Designing an antibody Fv against a Bacillaceae iron-sulfur cluster biosynthesis family protein

The starting design was an antibody Fv, with heavy (HC) and light (LC) variable domains numbered sequentially along each chain.

Starting design: VH: QVQLVQSGAEVAKPGTSVKLSCKASGYISTNTVAQWVKQRPGQGLEWIGTINPNNGFVGYAQKFQGKATLTADKSSKTVYMHLSSLASEDSAVYYCARFNPLLLSDKHYWGQGTSVTVSS VL: DIVMTQSHLSMSTSLGDPVSITCKASQDIKSLVAWYQQKPGQSPRRLIYSASNRDIGVPDRFTGSGAGTDFTFTISSVQAEDLAVYYCQQLYNLPFTFGGGTKLEIK

Its target, an iron-sulfur cluster biosynthesis family protein: MNIYITESAETELLSRRPELTSNLLLIKFDIDGCGCVVSGVSKLIEVKEISEGEELLLCNSKCLKVAVQTQYKWAYDNTIIIEYSTTAKMFQLKSPNEMLNPRMMFVPLV

Computed backbone of the complex, before any changes:
Amino acid sequence: MNIYITESAETELLSRRPELTSNLLLIKFDIDGCGCVVSGVSKLIEVKEISEGEELLLCNSKCLKVAVQTQYKWAYDNTIIIEYSTTAKMFQLKSPNEMLNPRMMFVPLV
Amino acid sequence: QVQLVQSGAEVAKPGTSVKLSCKASGYISTNTVAQWVKQRPGQGLEWIGTINPNNGFVGYAQKFQGKATLTADKSSKTVYMHLSSLASEDSAVYYCARFNPLLLSDKHYWGQGTSVTVSS
Amino acid sequence: DIVMTQSHLSMSTSLGDPVSITCKASQDIKSLVAWYQQKPGQSPRRLIYSASNRDIGVPDRFTGSGAGTDFTFTISSVQAEDLAVYYCQQLYNLPFTFGGGTKLEIK
């Protein structure tokens, strides 16, 4: 399983959080969000280190490292893509032919 | 729009096997997985297993390990369940369902069910 | 395996009355519960996903609530067409287990 980060997504992430050169990104399947629409939607979360039950993906970026929860790895395609839509001003999670999450929240470290 | 069409009813002798099919009749997201569910007459729903056609993952409930075998033909949008060593307790209606496990708000589809009757 | 328990096998109610059906998980499953309706002779239909979200086309008299281990499915005003068996299913961990079902009967 591997991940591609588009040029627009890498630029936007590093613009918001230069610390991502030293920290990591976690794609988290998280349903603890707001009470109005919780669909088990993935979030992109900045973390200092990966935890037990999380694993790094093979990534195209030289600057960014990305992990997933091992528990949900079975549900992903073999290749997934992090995109930033400048029109929608939203991060997106894709497979090569399909939209996985059209509005993926980025949660920086506080 | 999209329908899951399951194969026709089966009548089989004990000790034989059957192969059930479930085909999507329209566009279905490539990120959908299939799950299979058993329902005996007058009884509840029992989860059998899941198959992810995109990465080849297959998972079974322990009760169905060795009883059911799930396969998929991605190009025909069809998933299959093979039931082996049929016994009277395998007489049931079998449903397939398809959904996107990464986006639960996406459409959730059920087939019409396939009746399997095991009789001597 | 995560055990999903629906404590009532059947419930009787009158038309227009509210009814609540409960489901308890053997461990914390966050909000990853779906609720299904199965009318006599039909395939199941998902009504609620992620504990509280209605599917498209599901009437607003159907609601879901809960998180963690305790989940509730409510019909605010029961209609004749609501005669069915109702199941919960957890989607937190494989195997994706169902509750035993609760049959709704109308007096």

All structures and binding changes here were predicted by computation, not observed experimentally. The Fv sat over the target's helical Trp74, surrounding it with HC Val33, Phe57 and Pro101 and LC Leu94 and Phe96. HC Leu102 lay against target Ala75, Tyr76 and Leu100, while HC Tyr27 and Ser29 hydrogen-bonded to target Glu98. Each round was compared with the reference, the best design up to that point.

1. HC Asn55Ile + HC Leu103Asn + LC Ser31Ile + LC Asn53Phe was predicted to be neutral and was not kept. In CDR-H2, Ile55 traded hydrogen bonds to the backbone of target Trp74 and Tyr76 for packing against Trp74, Asp77 and Asn78. The other new side chains met target Val41, Ile31, Gly33 and Ser39. Gains may have offset losses.

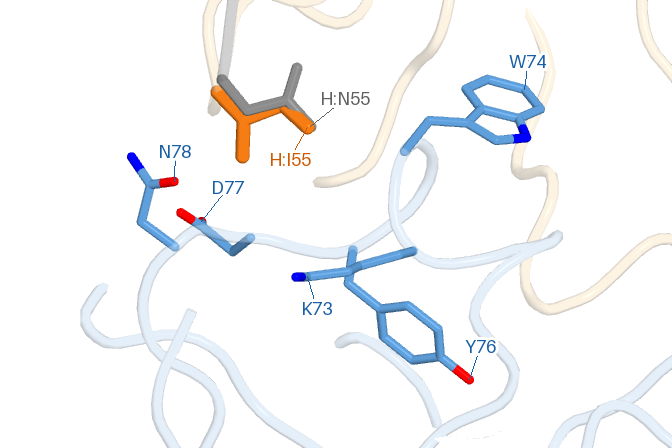
HC Asn55Ile is shown near target Trp74, Tyr76, Asp77 and Asn78, with the old side chain gray, the new one orange and target residues blue. Throughout, dashed lines are the polar contacts of just the one model drawn; some don't hold up in repeat predictions, and the text doesn't count them.

2. HC Val33Tyr + LC Asn53Met was disfavored by the calculation. HC Val33 had rested against target Trp74, whereas LC Asn53 only grazed Val37 and Val38. The mutant could not be placed reliably, so crowding by the larger tyrosine is only a possibility.

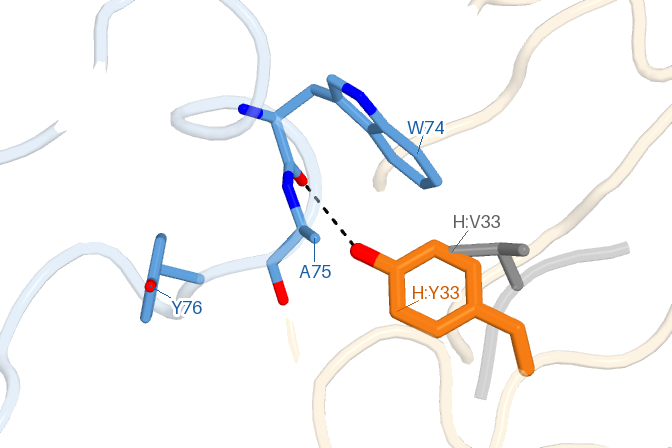
HC Val33Tyr is shown with target Trp74, Ala75 and Tyr76.

3. HC Phe57Tyr left predicted binding about the same and was not adopted. Both rings lay against target Trp74, and the added hydroxyl found no evident partner.

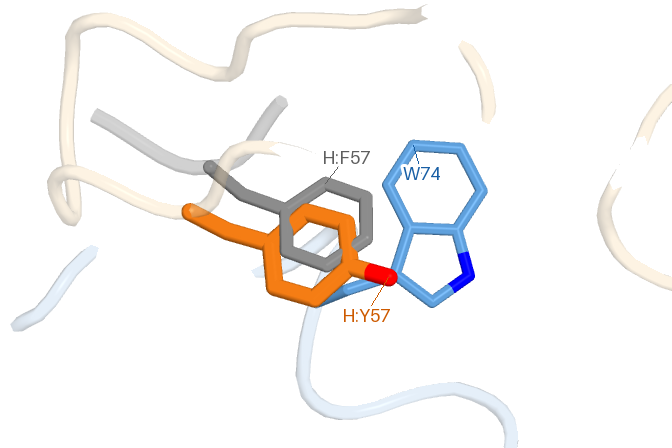
HC Phe57Tyr is shown beside target Trp74.

4. HC Tyr27Lys + HC Asn52Trp + HC Leu104Ile + LC Ser50Leu was predicted to impair binding. HC Tyr27 had hydrogen-bonded to target Glu98 and HC Asn52 to the Trp74 backbone, while the other two skimmed the loop around Gly40. A bulky indole seems a poor substitute for a small amide, but no dependable complex emerged to assign blame.

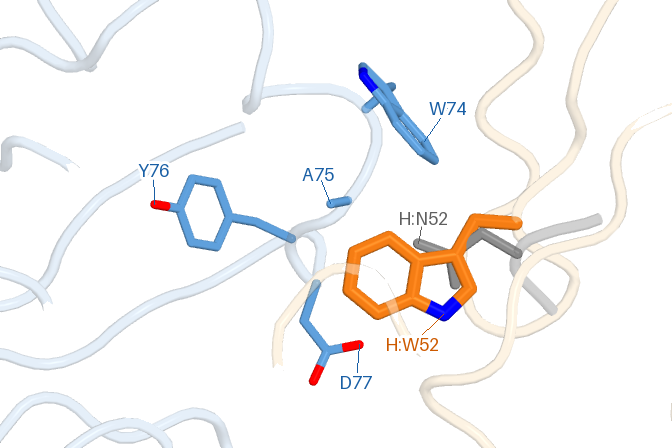
HC Asn52Trp is shown with target Trp74 through Asp77.

5. HC Thr50Arg was predicted to be deleterious. The threonine had sat just within reach of target Trp74. The mutant's placement was uncertain, but a long, charged side chain probably fitted badly in these largely nonpolar surroundings.

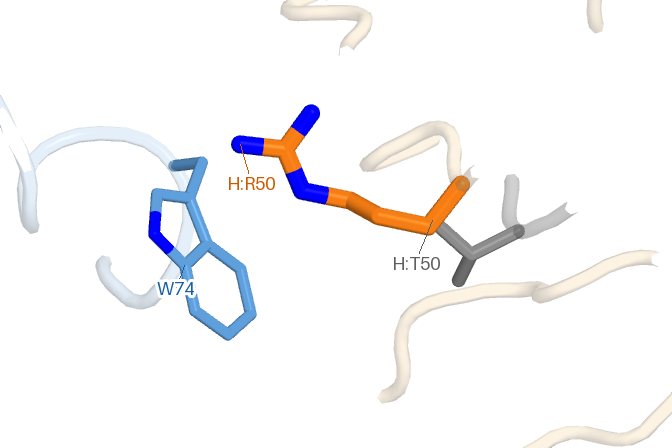
HC Thr50Arg is shown near target Trp74.

6. HC Tyr27Phe was predicted to be neutral, and the reference stood. Removing the hydroxyl ended this CDR-H1 residue's hydrogen bond to target Glu98 and left no lasting contact. The bond apparently contributed little, perhaps because water competes well for exposed polar groups.

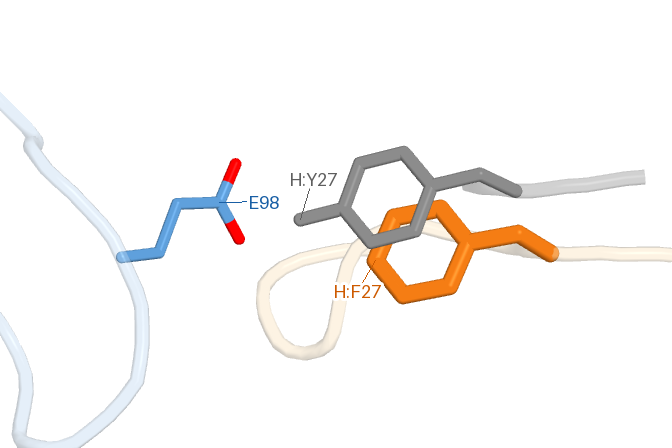
HC Tyr27Phe is shown with target Glu98.

7. HC Tyr27Met + HC Ser29Val made no appreciable difference to the calculation and was set aside. Both positions lost their hydrogen bonds to target Glu98 without forming steady new contacts, reinforcing the inference that these bonds were dispensable.

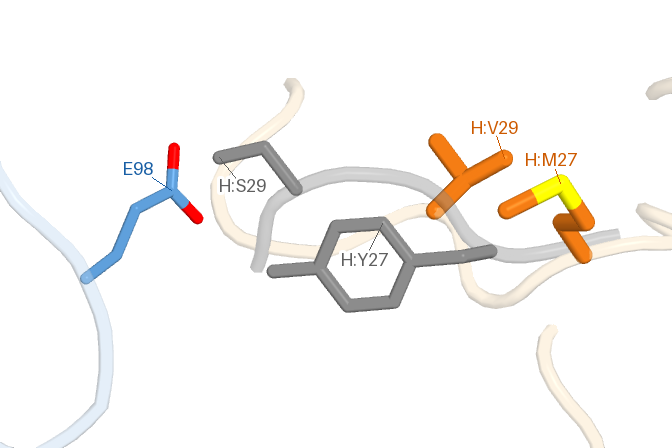
HC Tyr27Met + HC Ser29Val is shown with target Glu98.

8. With HC Phe57His + HC Leu102Tyr + LC Ser52Asp + LC Asn93His, the Fv was predicted to bind more weakly. The mutations altered a partner of target Trp74, the leucine against Ala75, Tyr76 and Leu100, a serine without steady contacts, and a hydrogen-bond partner of Gln71. No trustworthy arrangement resulted, leaving the cause unresolved.

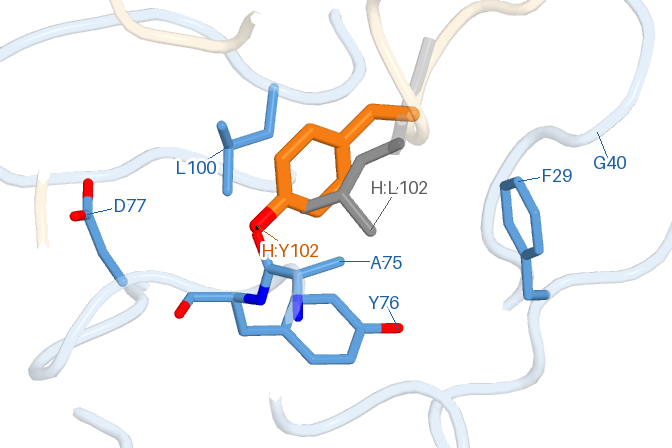
HC Leu102Tyr is shown among target Phe29, Ala75, Tyr76 and Leu100.

9. The calculation disfavored HC Phe57Tyr + HC Leu102Phe. The new contacts could not be established, but HC Phe57Tyr alone had been neutral, which pointed to position 102 in CDR-H3. The space bounded by target Ala75, Tyr76 and Leu100 probably accommodated a branched leucine better than a broad, rigid ring.

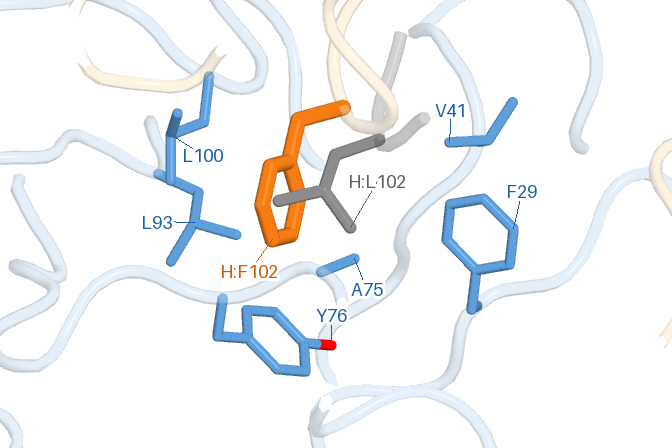
HC Leu102Phe is shown with target Phe29, Val41, Ala75, Tyr76 and Leu100.

10. HC Asn31Trp + HC Leu102Phe + HC Leu103Ser + LC Leu32Phe was predicted to weaken binding. HC Asn31 had lain against target Glu98 and Leu100, and LC Leu32 against Phe29 and Ile31; HC Leu103 made only glancing contacts. The model gave no reliable complex. The result fitted a poor tolerance for rings at HC 102, though the other mutations could also have contributed.

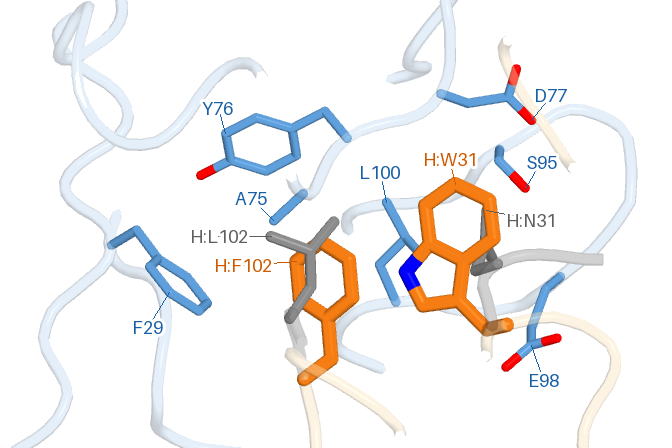
HC Leu102Phe + HC Asn31Trp is shown with target Phe29, Tyr76, Glu98 and Leu100.

11. HC Leu104Phe was predicted to improve binding and became the reference. Leucine had merely brushed target Gly40, whereas phenylalanine reached target Phe29. At this CDR-H3 position, the ring probably buried nonpolar surface that leucine had left unused.

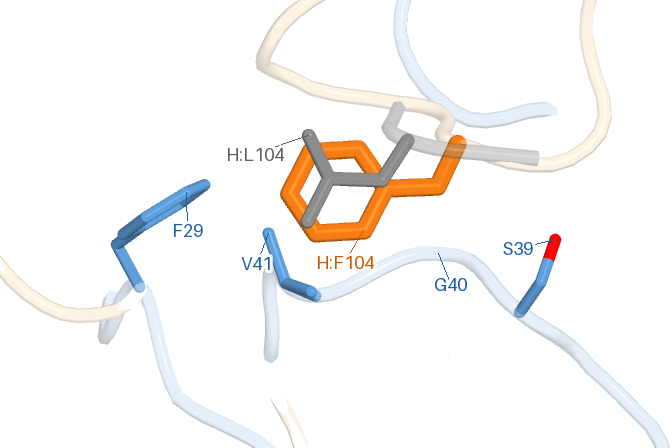
HC Leu104Phe is shown with target Phe29, Ser39, Gly40 and Val41.

12. HC Thr30Asp + LC Phe96Leu was favored by the calculation, and both were carried forward. In the reference, HC Thr30 had hydrogen-bonded to target Glu98; aspartate only grazed Asn97 and Glu98. LC Leu96 retained contact with Trp74. Nearby, HC Asn52 gained a bond to the target backbone at Tyr76, HC Asn55 shifted one from Trp74 to Lys73, and HC Asn31 lost one to Met99. These exchanges did not clearly explain the gain.

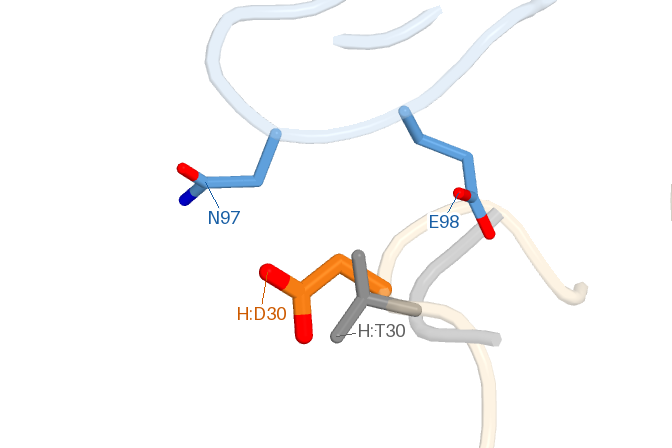
HC Thr30Asp is shown with target Asn97 and Glu98.

13. HC Asp30Tyr + LC Leu32Val + LC Tyr49Met + LC Leu96Val was predicted to impair binding severely. LC Leu32 had touched target Phe29, Ile31 and Val41, and LC Leu96 had touched Trp74; the other two were peripheral. Shortening both leucines may have left gaps, but the mutant's position was too uncertain to tell.

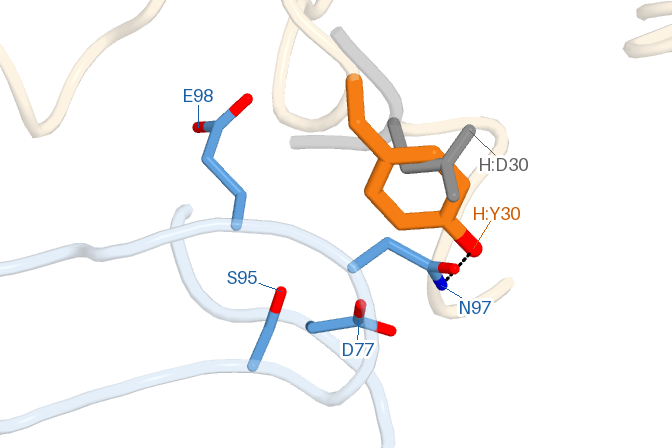
HC Asp30Tyr is shown with target Asp77, Ser95, Asn97 and Glu98.

14. HC Val33Ile + HC Phe57Leu + LC Ser31Lys + LC Tyr92Ala was strongly disfavored. HC Ile33 gained contact with target Trp74, but HC Leu57 left it for Lys73. LC Lys31 found no steady partner, and LC Ala92 lost tyrosine's light touch on Phe29. HC Asp30 also came close to the like-charged target Glu98, and LC Leu32 lost Val41. Repulsion and looser packing may both have mattered.

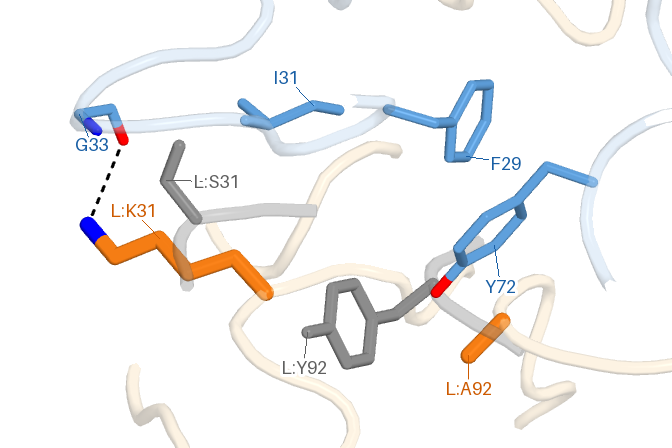
LC Tyr92Ala + LC Ser31Lys is shown with target Phe29, Ile31, Gly33 and Tyr72.

15. HC Phe57Leu + HC Phe104Pro + HC Ser105Ile + LC Asn93Thr was predicted to bind far more tightly and became the reference. HC Leu57 now touched both target Lys73 and Trp74. HC Pro104 kept the Val41 contact that Phe104 had by then adopted, and LC Thr93 preserved asparagine's hydrogen bond, now to Tyr72. HC Ile105 exchanged a bond to the Val37 backbone for nonpolar contact with Val37 and Val38. That packing and a proline-stiffened loop are plausible explanations, although neither was isolated.

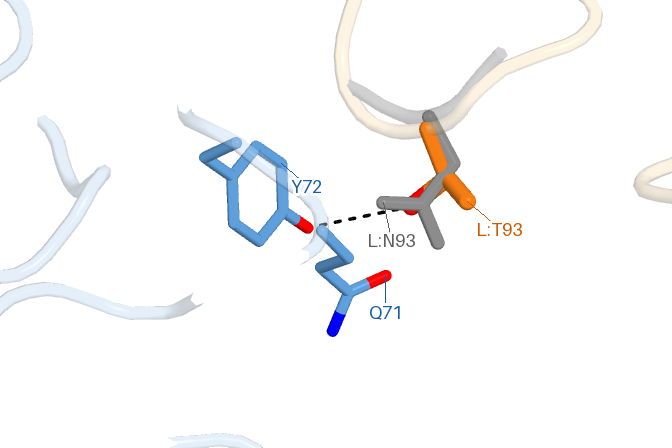
LC Asn93Thr is shown with target Gln71 and Tyr72.

The best design overall carried HC Thr30Asp + HC Phe57Leu + HC Leu104Pro + HC Ser105Ile + LC Asn93Thr + LC Phe96Leu. It had a confidently modelled interface and was predicted to bind far more tightly than the start.

Final design: VH: QVQLVQSGAEVAKPGTSVKLSCKASGYISDNTVAQWVKQRPGQGLEWIGTINPNNGLVGYAQKFQGKATLTADKSSKTVYMHLSSLASEDSAVYYCARFNPLLPIDKHYWGQGTSVTVSS VL: DIVMTQSHLSMSTSLGDPVSITCKASQDIKSLVAWYQQKPGQSPRRLIYSASNRDIGVPDRFTGSGAGTDFTFTISSVQAEDLAVYYCQQLYTLPLTFGGGTKLEIK

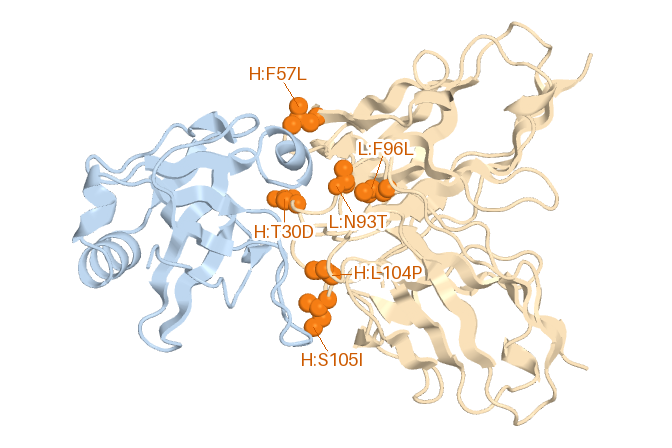
The whole final complex is shown with the target pale blue, the binder pale orange and side chains that differ from the start as orange spheres.

The predictions favor a binder that surrounds target Trp74 with moderately sized nonpolar side chains, here HC Leu57 and Pro101 and LC Leu94 and Leu96. They favor leucine at HC 102, against target Phe29, Ala75, Tyr76 and Leu100, and nonpolar cover for the loop bearing Val37, Val38 and Val41, supplied by HC Pro104 and Ile105 and LC Leu32. Small polar residues suit the edges: HC Asn52 and Asn55 bond to the target backbone from Lys73 to Tyr76, and LC Thr93 to Tyr72. Hydrogen bonds from HC 27 and 29 to target Glu98 appear optional. The predictions argue against arginine at HC 50 and, less directly, aromatic rings at HC 102. Evidence against large rings at HC 33 and 52, or smaller side chains at LC 32 and 92, is weaker because it comes only from combined mutations.